Biochemist: The target is a bacterial T6SS transcription factor RovC-like DNA binding domain-containing protein.

Target sequence: MWRADVDARVLLVGARATTRLDATDIRRFDSRILPDADGEHVRFIAHGEIFRLDVVSGTVMSGPVHLTYLLAQDGRLAQQMDTIRRLEHRLAGTEPSAVERASRVIRSATALRARDARADGASLREIATELLEGGEWPGPGEYRKSAIRRLVAMGESLVRQGPLPILTW

Starting binder: MDFEEFLEFISELIDAFRFPKPDDDPEEYRELVEELRRELRRREEEGYGKFSGSLYQFLEEMVEELEENYRRR

The predicted pose of the binder on its target:
């Protein structure tokens, strides 16, 4: 494994005790906490996803905490930031459902096809007819026209960014 | 191939990337990636629909990211 010397999915954090309502209480989750000389090694499951923290200052064992993420400008930063994004998403109590995932996949595929059609010279109306079912053109307040414009723009963005944002969502 | 099967394929790609199998079984992961690559080629040969060039290029890039993720293990 050419990048395997450090696991970028383990987050380095400080934990400061707090009574704020937006605090994180790791003990609410299915968790294992292993203290040692270097701090606390934490594994917990939040809404179906496993997370690992190395707590380098403070403790998560005494109650709710405010987490401070420690990041370095190295080759792992993008992956660490993605792990933080997923953790914050799970801590907020929102979990992508199978329905939400399918909806995002459908919209992304439709957006890429809309981008191709526009690049081939199709009008916005032709794109709506081919890729969307039903509805009158352009709809109330030009709603359908605006929707197709957004899909084409989304498709252009997907081409530029590549697949990683979807794979890590 | 119908649209629902296509969506299941993409969802499987996303799941494979986000929730890799525990216990670091690289042979199973590589076999999954190879199966997904074969399935992508099959679906491309069958055609999904009009205006699918960027879609298939995007899906190819997804499989490439899975292979790179495997190499990082």
């Amino acid at each position: 494994m050419w990048r395997a010397d450090v696991d970028a999915r383990v987050l380095l954090v400080g934990a400061r005790a707090t009574t704020r309502l937006d605090a994180t209480d790791i003990r609410r989750f299915d968790s294992r906490i292993l203290p040692d000389a270097d701090g606390e090694h934490v594994r917990f499951i939040a809404h179906g996803e496993i997370f690992r923290l190395d707590v380098v200052s403070g403790t998560v064992m005494s109650g709710p905490v405010h987490l401070t993420y420690l990041l370095a400008q190295d080759g792992r930063l993008a992956q660490q930031m993605d792990t933080i994004r997923r953790l914050e998403h799970r801590l907020a109590g929102t979990e992508p459902s199978a329905v939400e995932r399918a909806s995002r996949v459908i919209r992304s595929a439709t957006a890429l096809r809309a981008r191709d059609a526009r690049a081939d010279g199709a009008s916005l109306r032709e794109i709506a007819t081919e890729l969307l079912e039903g509805g009158e053109w352009p709809g109330p307040g030009e709603y359908r026209k605006s929707a197709i414009r957004r899909l084409v723009a989304m498709g252009e963005s997907l081409v530029r960014q590549g697949p990683l944002p979807i794979l890590t969502w | 191939m119908d649209f629902e099967e296509f969506l299941e394929f993409i969802s499987e790609l996303i799941d494979a990337f986000r929730f890799p199998k525990p216990d670091d079984d690289p042979e199973e992961y590589r076999e999954l990636v190879e199966e997904l690559r074969r399935e992508l080629r099959r679906r491309e040969e069958e055609g999904y629909g009009k205006f699918s060039g960027s879609l298939y290029q995007f899906l190819e890039e997804m499989v490439e990211e899975l292979e790179e993720n495997y190499r990082r293990r």

Structural biologist: Every structure and outcome here is computed, with no measured affinity behind it.

Biochemist: Round one changes the binder by M62Y/R73K. What do those residues touch?

Structural biologist: M62, in helix 3, packs against target P163 and L167, while terminal R73 grazes target M1. The pair brings a large predicted loss, with no reliable pose. Tyrosine may fit that nonpolar patch poorly, but neither mutation is isolated.

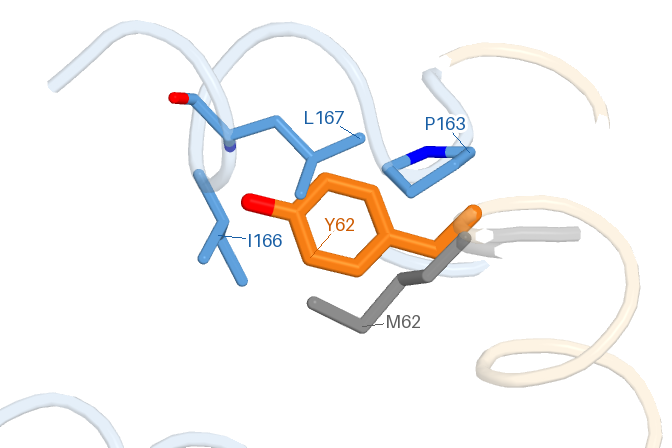
M62Y near target P163, I166 and L167, with the old side chain gray, the new one orange and target residues blue. These views use one predicted model apiece and draw its polar contacts as dashes; the text follows the consensus of the predictions, so the two can differ.

Biochemist: What about E61F, next door?

Structural biologist: E61 rests against target P163. Phenylalanine is predicted to impair binding. The model cannot place this variant confidently, so the cause is unclear.

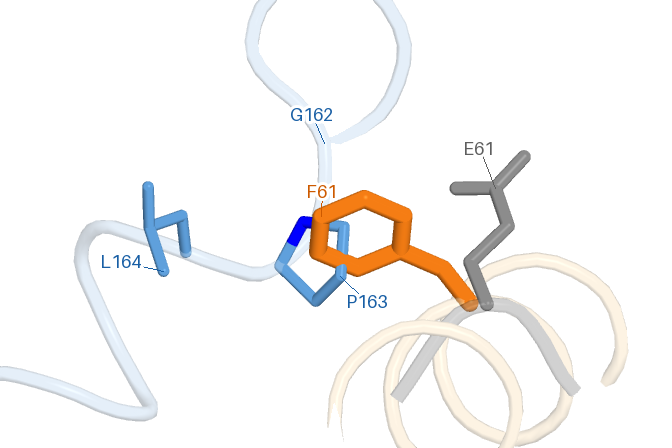
E61F beside target G162, P163 and L164.

Biochemist: And F19I/F51M?

Structural biologist: Both sit in loops. F19 has no steady contact, whereas F51 lies against target R113, D116, A117 and E130. Predicted binding is about the same. I19 brushes target E95 and R101, and M51 holds no lasting contact. The binder shifts, and new helix 1 packing, including L7 on target A109, may compensate. The starting design stays.

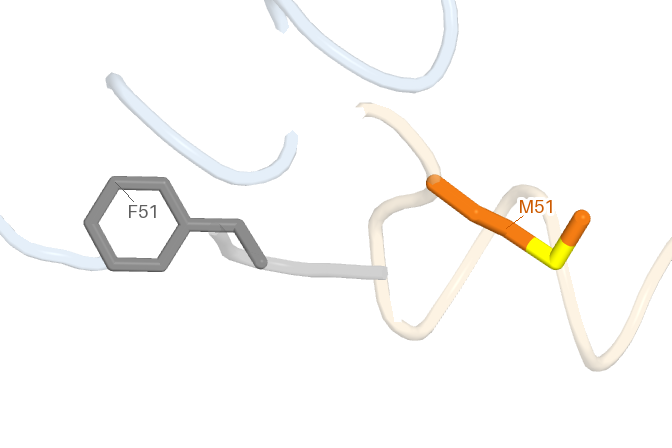
F51M, with no target residue close enough to draw.

Biochemist: How does F17I fare?

Structural biologist: F17, in helix 1, packs against target L164 and L167. With isoleucine the design is less likely to bind, by the model, and its pose is uncertain. Branching near the backbone might be awkward here.

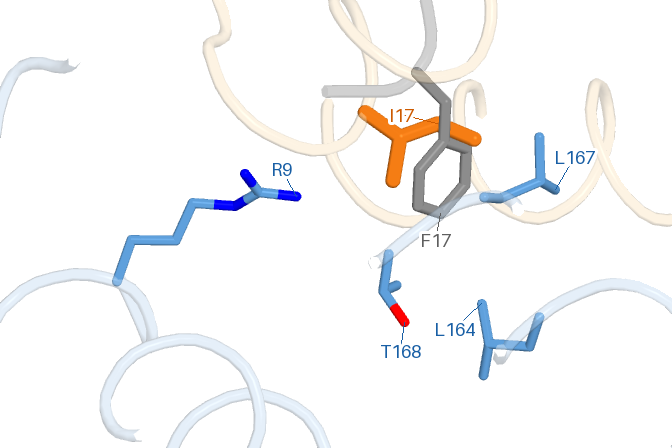
F17I with target R9, L164, L167 and T168.

Biochemist: Suppose we take M62R alone?

Structural biologist: That replaces the methionine lying on target P163 and L167. Predicted binding is far weaker, and no dependable pose emerges. Arginine and tyrosine both carry larger, more polar ends, so this patch probably prefers a flexible, nonpolar side chain.

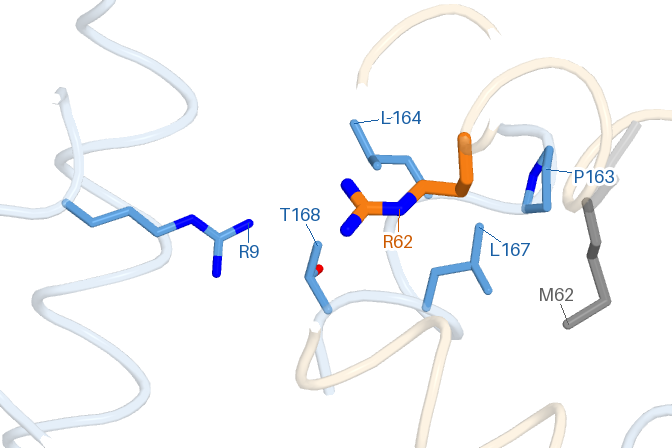
M62R near target P163, L164 and L167.

Biochemist: What does F17A do?

Structural biologist: It removes the ring touching target L164 and L167, with little predicted change. A17 makes no steady contact, but in a shifted pose binder I14 packs on target L167 and binder R18 hydrogen-bonds to that leucine's backbone. Neighbors may cover for the ring, so isoleucine's problem is probably more than lost packing. The mutation is not kept.

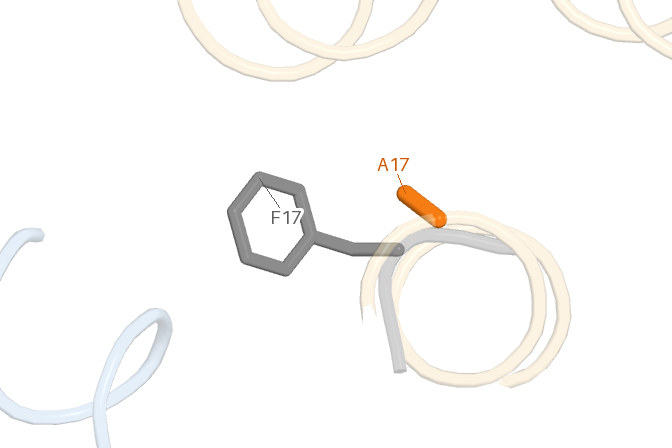
F17A, with no target residue within drawing range.

Biochemist: Next, L55Y/R72E?

Structural biologist: Both are in helix 3. L55 nestles against target A109, L112 and R113, and R72 touches target W2. The result is a predicted loss, without a trustworthy pose. Tyrosine could crowd the leucine's site, though the charge reversal might also matter.

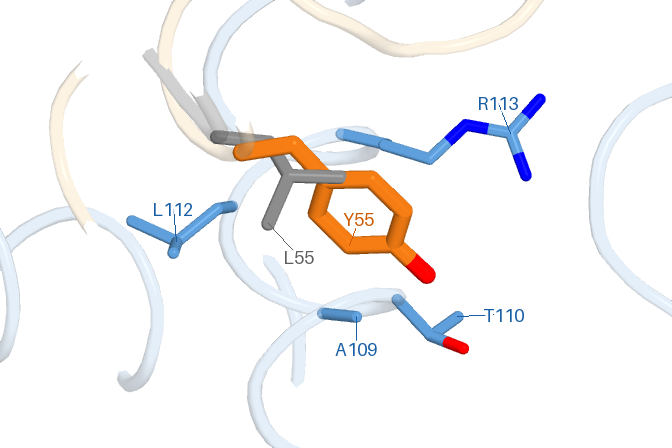
L55Y among target A109, T110, L112 and R113.

Biochemist: And R71P, near that helix's end?

Structural biologist: R71 has no regular target partner. The design is about as likely to bind, by the model, and is set aside. P71 has no partner either. As the pose moves, binder F51 loses much of its packing while binder R18 reaches target W169. So near the terminus, proline probably has little helix to disrupt.

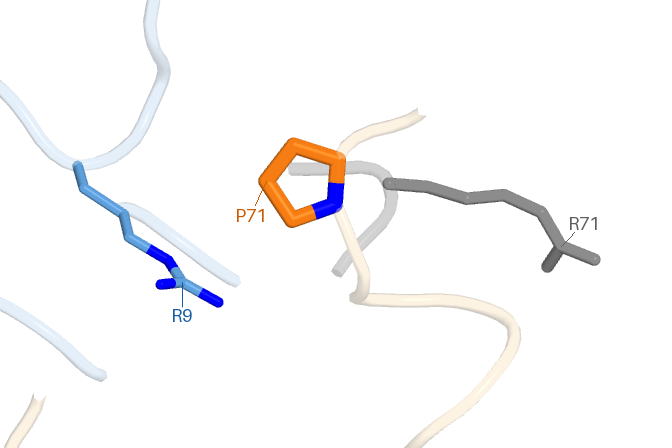
R71P with target R9.

Biochemist: What happens with R72K?

Structural biologist: R72 is the residue against target W2. Predicted binding hardly changes, so arginine stays. Lysine keeps the charge but drops the contact in a shifted pose, suggesting that touching W2 is dispensable.

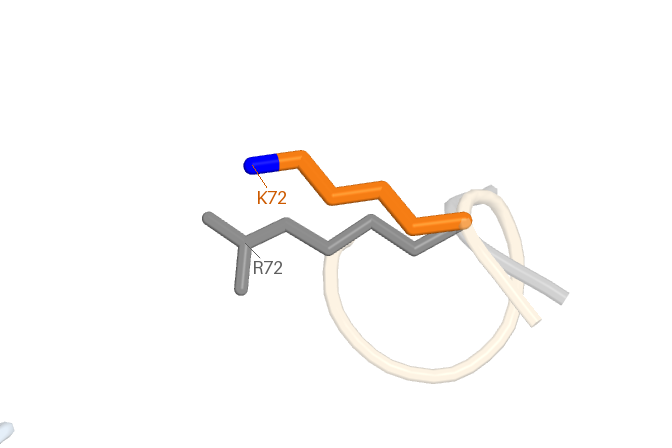
R72K, with no target residue near enough to show.

Biochemist: How about K50N/R73F?

Structural biologist: Loop residue K50 packs on target E130 and makes a backbone hydrogen bond to target R113, while R73 only skims target M1. Together the mutations are predicted to impair binding, and the placement becomes unreliable. Losing a positive charge near E130 could hurt, but their effects cannot be separated.

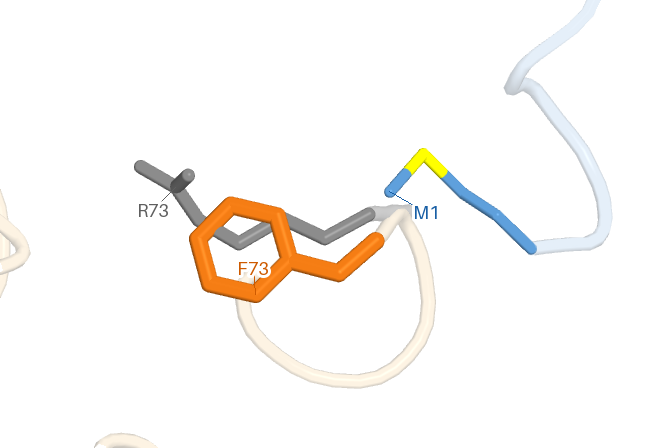
R73F beside target M1.

Biochemist: And F51L?

Structural biologist: The phenylalanine spans target R113, D116, A117 and E130. Leucine makes predicted binding weaker, with no convincing pose. It may cover that surface poorly, yet the M51 variant gives up those contacts at no net cost, so contacts alone do not explain this.

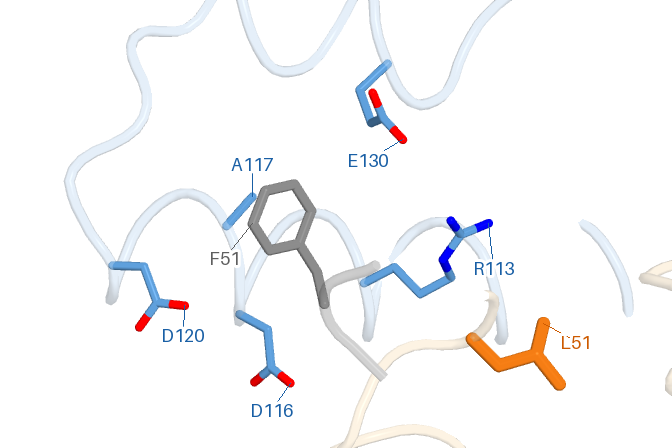
F51L facing target R113, D116, A117, D120 and E130.

Biochemist: What about F51Y/S52T?

Structural biologist: That changes the same ring and its loop neighbor S52, which lightly touches target R113 and D116. This is a predicted gain, and becomes the best design so far. Y51 keeps the ring's contacts and adds target D120, while T52 remains marginal. A hydroxyl plausibly suits this charged surface, but the mutations come together and the pose shifts. Binder I14 and R18 gain target L167 and W169 respectively, and binder S54 loses its hydrogen bond to target R115.

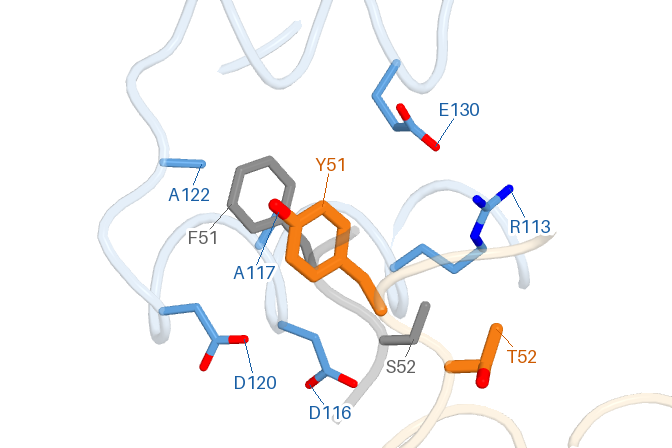
F51Y/S52T with target R113, D116, A117, D120 and E130.

Biochemist: On that design, what does F19L do?

Structural biologist: F19 still has no steady target contact. With leucine the design is more likely to bind, by the model, and the mutation is carried forward. L19 packs on target L167, and their backbones form a hydrogen bond. The smaller side chain may let the loop settle closer, although binder I14 and F17 lose L167 as the pose adjusts.

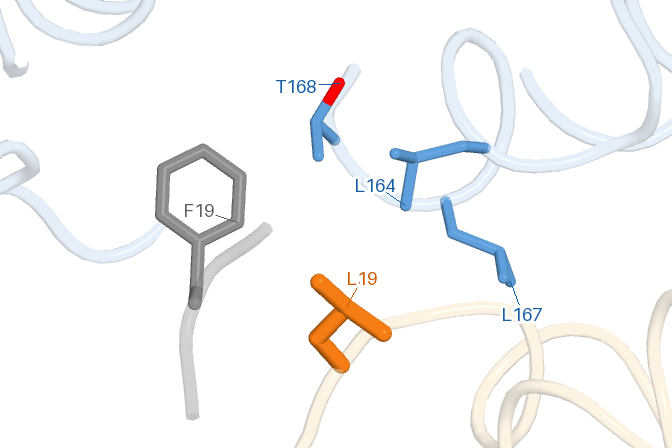
F19L near target L164, L167 and T168.

Biochemist: And adding L7V?

Structural biologist: L7, in helix 1, now touches only target I106. Valine is predicted to improve binding, making this the best design so far. V7 packs on target V105 and I106. Binder F3 gains target A109 and T110, and binder I14 gains target I166, though some contacts elsewhere go. A shorter side chain perhaps seats the helix more snugly.

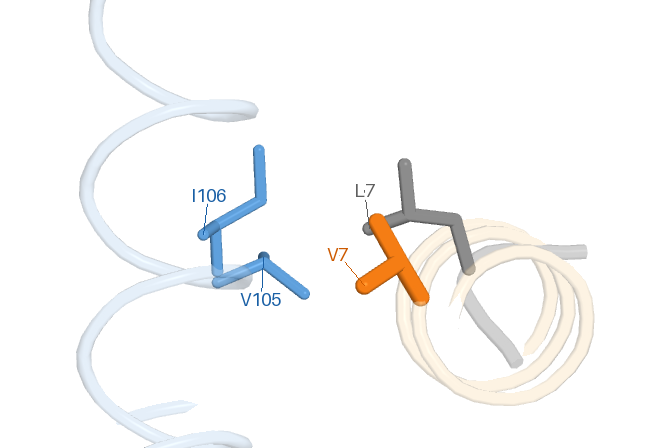
L7V against target V105 and I106.

Biochemist: What about F6K/F17Y on top of that?

Structural biologist: In helix 1, F6 has no steady target contact, and F17 packs on target L164 and L167. The predicted loss is large. K6 sits near the like charge of target R113, and Y17 keeps only L167. Binder F3 loses target T110, and binder K50 loses its salt bridge to target E130. Repulsion, a hydroxyl among leucines or disturbed packing within the binder could each contribute.

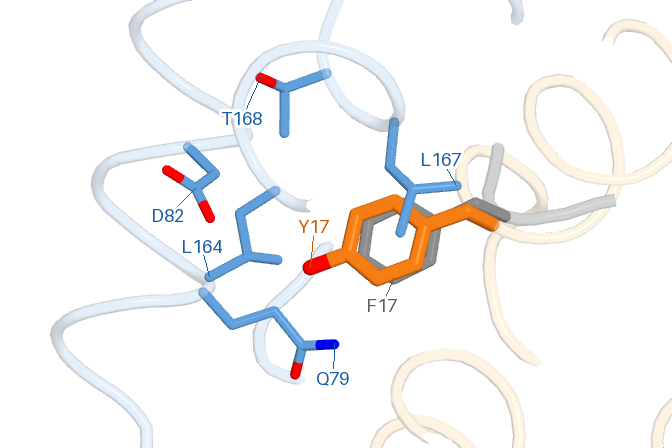
F17Y with target Q79, D82, L164, L167 and T168.

Biochemist: Which design is best overall?

Structural biologist: The one carrying L7V/F19L/F51Y/S52T. It has a confident modelled interface and is far more likely to bind than the start, by the model, although L19's contacts do not persist in it.

Final binder: MDFEEFVEFISELIDAFRLPKPDDDPEEYRELVEELRRELRRREEEGYGKYTGSLYQFLEEMVEELEENYRRR

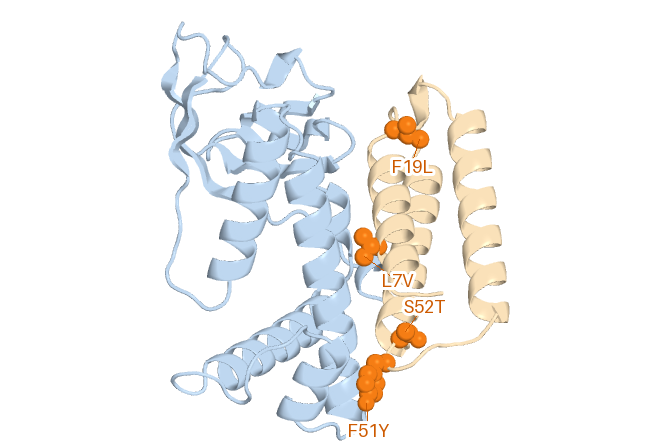
The final complex, with the target pale blue, the binder pale orange and side chains that differ from the start as orange spheres.

Biochemist: So what does this target want from a binder?

Structural biologist: The predictions favor nonpolar packing from two helices. In helix 1, aromatic F3, compact V7 and aliphatic I10 cover the target's V105 to T110 surface, while I14 and F17 meet the patch around target L167. In helix 3, L55 and F58 lie against target L112, and F58 and flexible M62 against target P163. Leucine is preferred at binder position 19.

Polar contacts complete the modelled interface. Binder D15 and K50 form salt bridges with target R101 and E130, the backbone of binder G53 and the small, polar S54 hydrogen-bond to target D116, and binder Y51, kept together with T52, lies across the charged surface.

The predictions argue against arginine at binder position 62, phenylalanine at 61, isoleucine at 17 and leucine at 51. Tyrosine at 17, 55 or 62, lysine at 6 and asparagine at 50 are also suspect, though each appears only in a pair.